The target is a hemerythrin domain-containing protein from Roseobacteraceae.

Target sequence: MTDLSTQSLHDLNIDEASRPKAPKVSAATDMHRRQGRQLAAIHRHYLMEMAQIGAVLARIEARDTPPEHLKKIVLSLDMAENFRAFGSLCGRECQVLKFHHDIEGSDMFPRIEAAGGGKFREVVAKLLSEHEVVHELIIRLGRAADALADDPGEANFVQAATTYRKLEEVVRSHFGYEETELAEAIGYYLGAI

Starting minibinder sequence: METVEELMERLGFSKYNKMFFRLYLKNLKENPKLHKKFSGGSKETPEEFVKKRIIRFYKIIKQ

Folding the sequences together gives this model.
Amino acid sequence: MTDLSTQSLHDLNIDEASRPKAPKVSAATDMHRRQGRQLAAIHRHYLMEMAQIGAVLARIEARDTPPEHLKKIVLSLDMAENFRAFGSLCGRECQVLKFHHDIEGSDMFPRIEAAGGGKFREVVAKLLSEHEVVHELIIRLGRAADALADDPGEANFVQAATTYRKLEEVVRSHFGYEETELAEAIGYYLGAI
Amino acid sequence: METVEELMERLGFSKYNKMFFRLYLKNLKENPKLHKKFSGGSKETPEEFVKKRIIRFYKIIKQ
């Protein structure tokens, strides 16, 4: 198994082509599928909260990137507040996402595997492997945010922004796969979550 | 003086949402540095902070 901590940010990707498909639950109704899609609302909440990070990044970039100022960041009270907000949001939203994945791994996924008689093992295994990529990106974003707070500058800003955008892309793809493949099983076996 | 648990019961939270916010509260109570980082230095207790997150979450999922 490759140690993700040694891979470049560019190479921290989810392999979408290798994603197994979930088996159909023939007894599931449209009501079951609607109940399982409640996961999508939970995921939308996480994505909306993460988008606050993007908004702060945009504010930092807009205030500090006129062409005559590209080579240095001038700290003002407003800019110091923007960096503090960025660090706080990154810390909170990364940890909140980790809580979500921990509950999936410790409760939701085992319940689906057991209730499905092992038929969902490949999908669950793939989702858990994708969690590892998300977890590595969470760690890197936290480090990038701390570095930017300690030494505000263009290089640290670019690293933080690039790491955030990679995490958002990976999380959005991961959530879509989970929703597509597990909504039926969640609704049928677990009901309202 | 509504607790996190009472609030979640009143809002009709499911098993997953209750587990999530229990974990959230537990982590903030056990790690004051984490709480300070989450709250941006606010004087809120972990319970007060988590109740605000519960209300925000509820409003979002009800939209």

Every structure and every statement about binding here comes from computation, not from experimental measurement.

## Variant 1: binder positions 17 and 24

Leucine goes in place of Asn17, which grazes the target's Ile42 and Ile193, and phenylalanine in place of Tyr24, which rests against its Val96 and Phe99. Predicted affinity falls sharply, so the starting design remains the baseline. The complex cannot be modelled reliably, and neither replacement can be singled out.

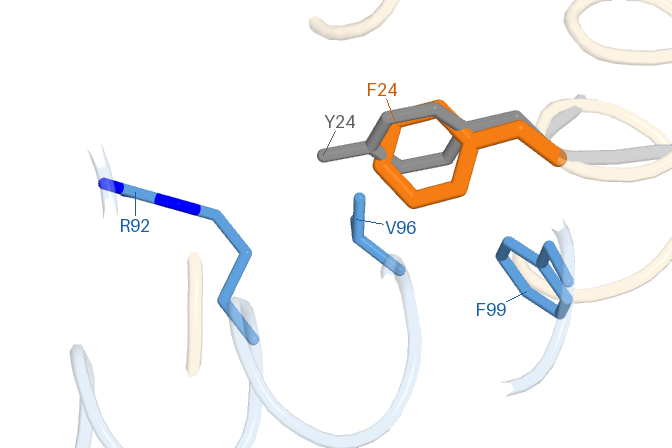
Phenylalanine in place of Tyr24, overlaid on the baseline pose near target Arg92, Val96 and Phe99, with the old side chain gray, the new one orange and target residues blue. These views use one predicted model apiece and draw its polar contacts as dashes; the discussion ignores those that don't recur across predictions.

## Variant 2: binder position 15

Threonine goes in place of Lys15, which forms a salt bridge with the target's Asp107 but lies near the similarly charged Arg111. Predicted affinity is lower, and lysine stays. Threonine only brushes target Ile193 and is probably too short to reach Asp107.

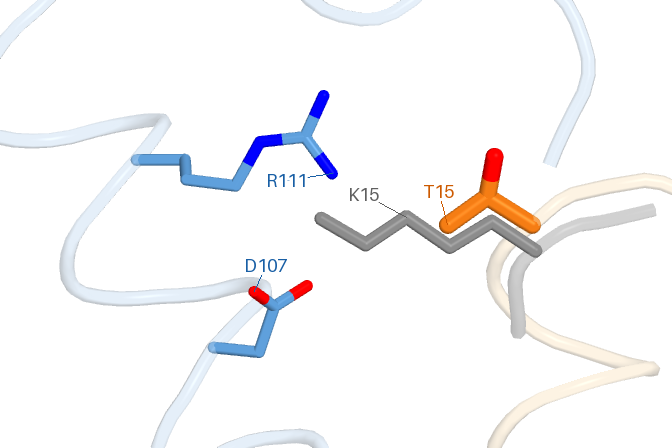
Threonine in place of Lys15, with target Asp107 and Arg111.

## Variant 3: binder positions 20 and 24

This variant has tryptophan in place of Phe20 and lysine in place of Tyr24. Both original rings touch the target's Val96 and Phe99, and Phe20 also meets Tyr46 and Ile103. Predicted affinity falls steeply, and the baseline stands. No dependable binding geometry emerges. Extra bulk or a charge could each disturb this hydrophobic patch.

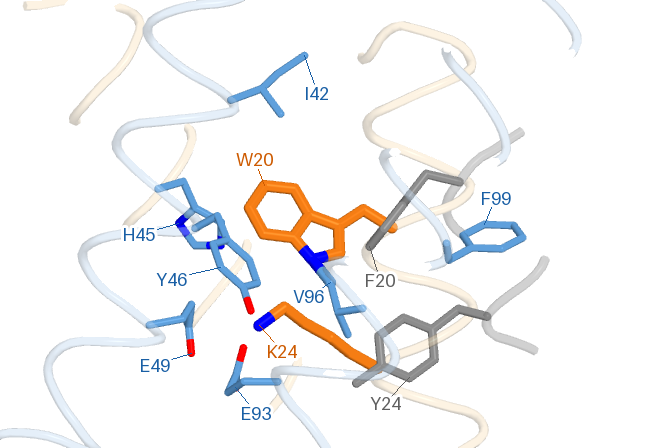
Tryptophan in place of Phe20 and lysine in place of Tyr24, with target residues including Tyr46, Val96 and Phe99.

## Variant 4: binder position 23

Tyrosine goes in place of Leu23, which lies against the target's Phe99 and Ile103. Predicted affinity rises, making this the new baseline. Tyrosine keeps both contacts and hydrogen-bonds to target Asp102, while the binder's Phe38 picks up target Val96 and Phe99. A ring tipped with a hydroxyl seems suited to this boundary between nonpolar and acidic surface.

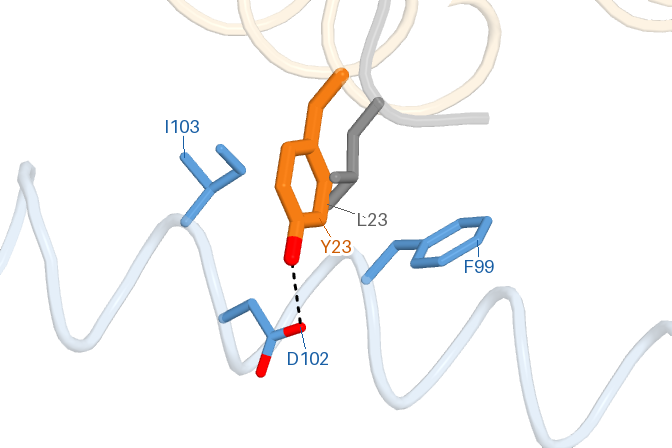
Tyrosine in place of Leu23, with target Phe99, Asp102 and Ile103.

## Variant 5: binder positions 23 and 56

Glutamate goes in place of Tyr23, which contacts the target's Phe99, Asp102 and Ile103, and methionine in place of Arg56, which forms a salt bridge with its Glu49. Predicted affinity is far lower, and neither is kept. Glutamate retains only Phe99, and methionine hardly reaches Glu49. Repulsion from Asp102, reduced packing and the missing salt bridge may all contribute.

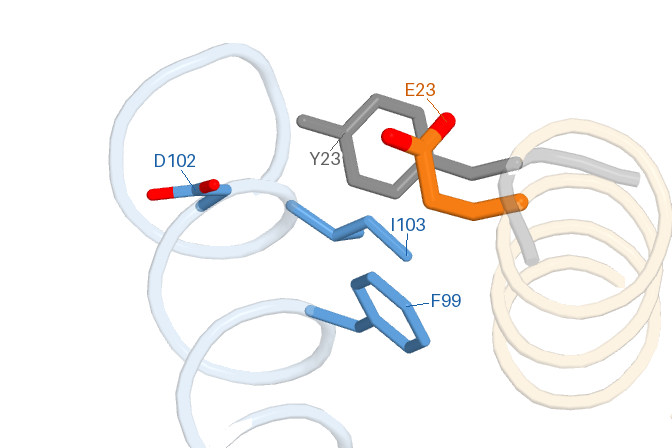
Glutamate in place of Tyr23, with target Phe99, Asp102 and Ile103.

## Variant 6: binder position 20

Tryptophan in place of Phe20 now comes alone. The baseline's phenylalanine sits among the target's Tyr46, Val96, Phe99 and His100. Predicted affinity falls a long way, so Phe20 stays. Tryptophan touches His100 and Ile103 but leaves the other partners behind, suggesting that the larger ring cannot settle into the same space.

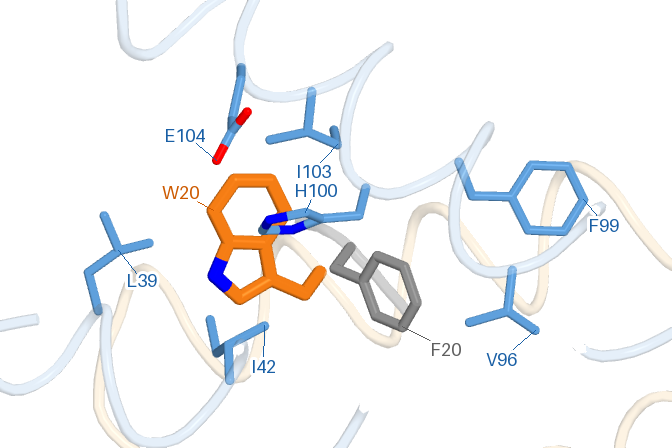
Tryptophan in place of Phe20, with target residues including Val96, Phe99, His100 and Ile103.

## Variant 7: binder position 16

Methionine goes in place of Tyr16, which nestles among the target's Ile42, His100, Ile103, Met108 and Ile193 and hydrogen-bonds to His100. The baseline holds, as predicted affinity is lower. Methionine keeps only Met108 and Ile193, and the binder's Arg53 loses its salt bridge to target Glu49. A slender, flexible chain probably fills this site less well than a ring.

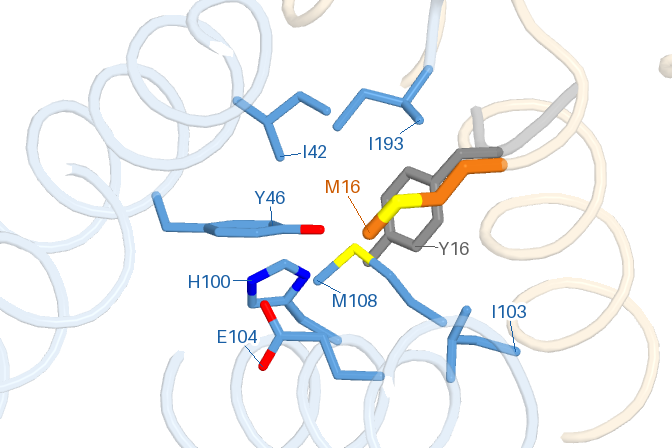
Methionine in place of Tyr16, with target residues including Ile42, His100, Ile103, Met108 and Ile193.

## Variant 8: binder position 15

Histidine goes in place of Lys15, which in the current baseline sits near the target's Arg111 without bridging to Asp107. Predicted affinity is higher, and histidine is carried forward. It hydrogen-bonds to both target residues. Mostly uncharged and able to donate or accept hydrogen bonds, it likely engages the acid without repelling the arginine.

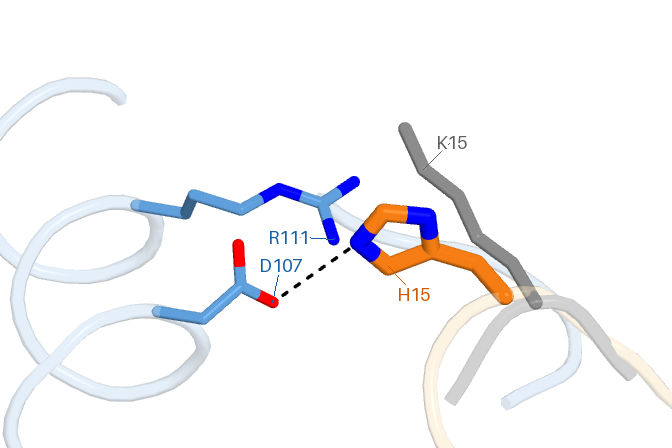
Histidine in place of Lys15, with target Asp107 and Arg111.

## Variant 9: binder positions 16 and 27

The replacements are phenylalanine in place of Tyr16, whose ring lies between the target's Ile42 and Met108 and hydrogen-bonds to His100, and lysine in place of Asn27, which touches its Phe99. Predicted affinity rises, and both join the baseline. Phenylalanine gives up the hydrogen bond but keeps the packing and adds target Glu104, while lysine still touches Phe99. The hydroxyl appears dispensable, though the gain cannot be assigned to either replacement.

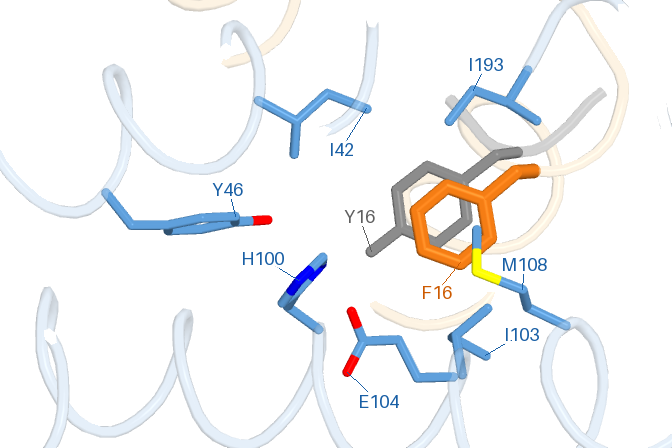
Phenylalanine in place of Tyr16, with target residues including Ile42, His100, Glu104 and Met108.

## Variant 10: binder positions 38 and 57

Aspartate goes in place of Phe38, which covers the target's Arg92, Gln95, Val96 and Phe99, and asparagine in place of Phe57, which leans on its Ile42 and His45. Predicted affinity is much lower, leaving the baseline unchanged. The binder has no trustworthy placement, plausibly because small polar groups cannot supply the rings' hydrophobic surface.

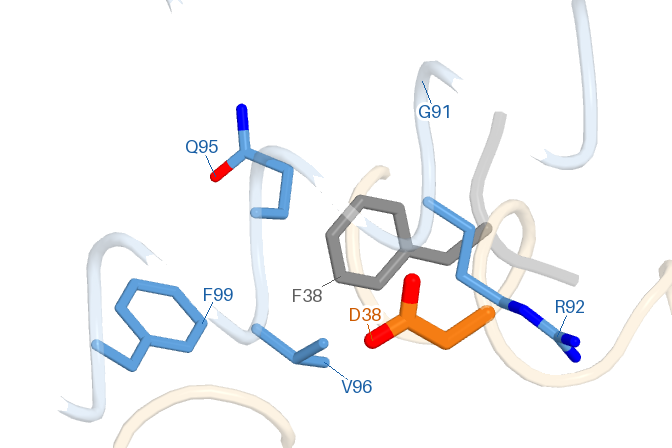
Aspartate in place of Phe38, with target Gly91, Arg92, Gln95, Val96 and Phe99.

## Variant 11: binder position 20

Leucine goes in place of Phe20, now in contact with the target's Val96, Phe99 and His100. Predicted affinity falls heavily, and the variant is dropped. Leucine loses Val96, and the salt bridge from binder Arg53 to target Glu49 disappears. Together with the tryptophan result, this suggests that the site needs phenylalanine's size and shape, beyond hydrophobicity alone.

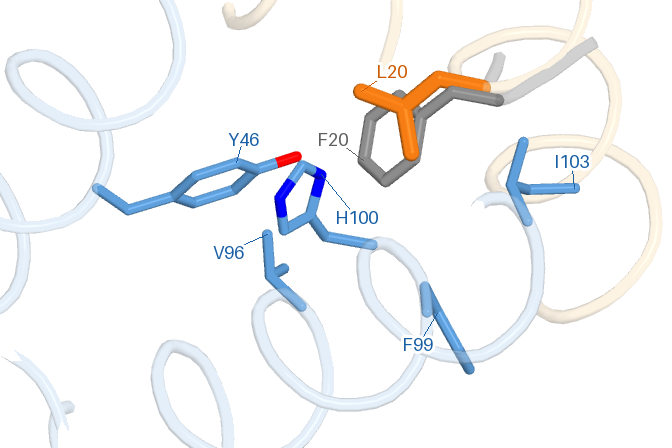
Leucine in place of Phe20, with target Tyr46, Val96, Phe99, His100 and Ile103.

## Variant 12: binder position 57

This variant puts methionine in place of Phe57, which touches the target's Ile42 and His45. Predicted affinity falls, so the ring is retained. Methionine reaches His45 alone, probably lacking the breadth to cover both.

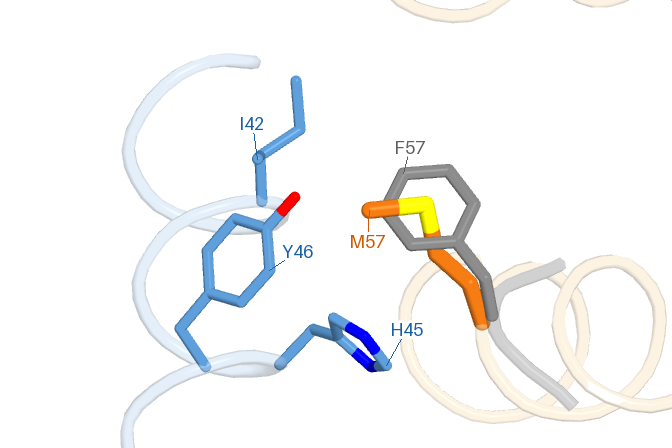
Methionine in place of Phe57, with target Ile42, His45 and Tyr46.

## Variant 13: binder position 38

Alanine goes in place of Phe38, removing the ring that meets the target's Arg92, Gln95, Val96 and Phe99. Predicted affinity is lower, and Phe38 remains. Alanine touches Arg92 and makes a backbone hydrogen bond to target Ser88, while the binder's Leu34 takes up Gln95. These contacts apparently do not make up for the lost packing against Val96 and Phe99.

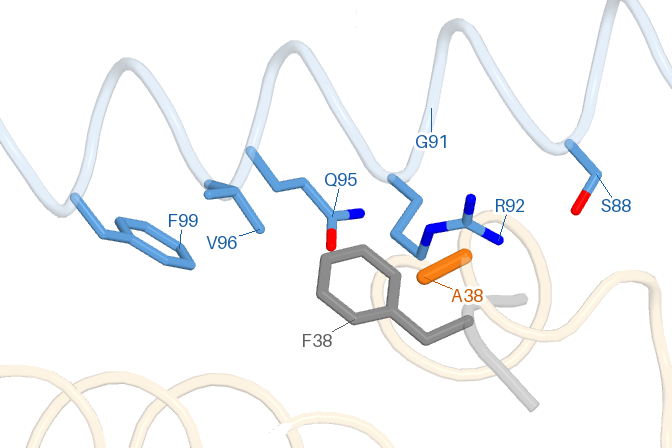
Alanine in place of Phe38, with target residues including Ser88, Arg92, Val96 and Phe99.

## Variant 14: binder position 15

Arginine goes in place of His15, which in this baseline hydrogen-bonds only to the target's Asp107. Predicted affinity falls, and histidine stays. Arginine lies against target Ile193, and the binder shifts, its Phe16 trading target Ile42 and His100 for Gln38 and Leu39. A long, positive side chain may be unwelcome near target Arg111, although the shift makes the cause hard to locate.

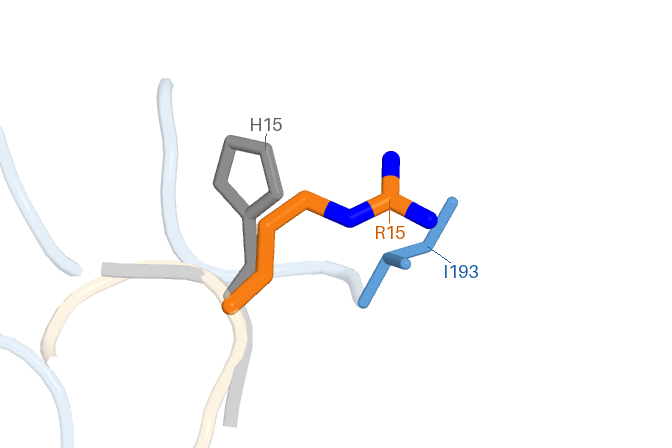
Arginine in place of His15, with target Ile193 and the earlier binder overlaid on the variant's pose.

## Variant 15: binder positions 23 and 38

Phenylalanine goes in place of Tyr23, which hydrogen-bonds to the target's Asp102, and tyrosine in place of Phe38, whose contacts include its Val96 and Phe99. Predicted affinity is far lower, and neither replacement is adopted. Phe23 keeps its packing but cannot make the hydrogen bond. Tyr38 hydrogen-bonds to the backbone of target Gly91 and loses Val96 and Phe99. Either loss, or both, could be responsible.

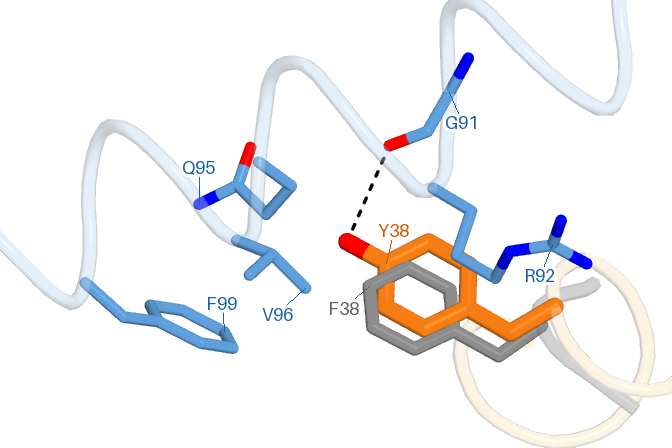
Tyrosine in place of Phe38, with target Gly91, Arg92, Gln95, Val96 and Phe99.

## The resulting design

Variant 9 is the best overall, carrying His15, Phe16, Tyr23 and Lys27. Its predicted affinity is far higher than the starting design's, and its interface is modelled with confidence.

Final sequence: METVEELMERLGFSHFNKMFFRYYLKKLKENPKLHKKFSGGSKETPEEFVKKRIIRFYKIIKQ

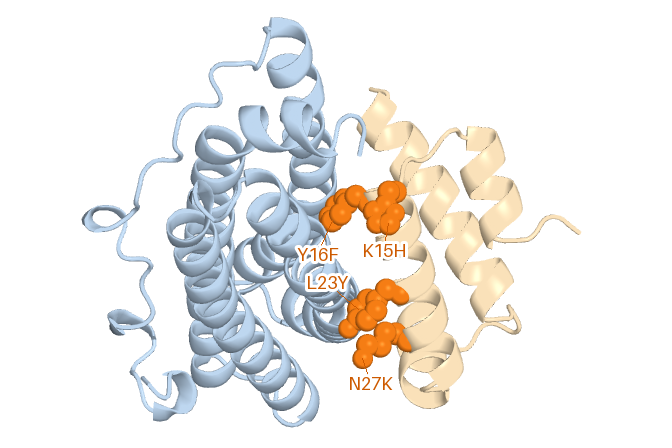
The final complex, with the target pale blue, the binder pale orange and side chains that differ from the start as orange spheres.

## What this target wants

The predictions favor aromatic side chains over the target's Ile42, Val96, Phe99, Ile103 and Met108. Binder position 20 is especially selective, preferring phenylalanine to both tryptophan and leucine. Phenylalanine also does best among the residues tried at 38 and 57, and position 16 favors a ring over methionine.

At the polar edges, the predictions favor binder Tyr23 reaching target Asp102 and binder His15 reaching Asp107. The binder's Tyr24 and Lys27 against target Phe99, and its Arg53 and Arg56 paired with Glu49, are part of the best interface, but no variant tests them alone.

Changes to avoid, by these predictions, are resizing Phe20, removing the rings at 16, 38 or 57, and putting threonine or a long positive side chain at 15. Acids at 23 or 38 also look unfavorable, though each appears only alongside another replacement.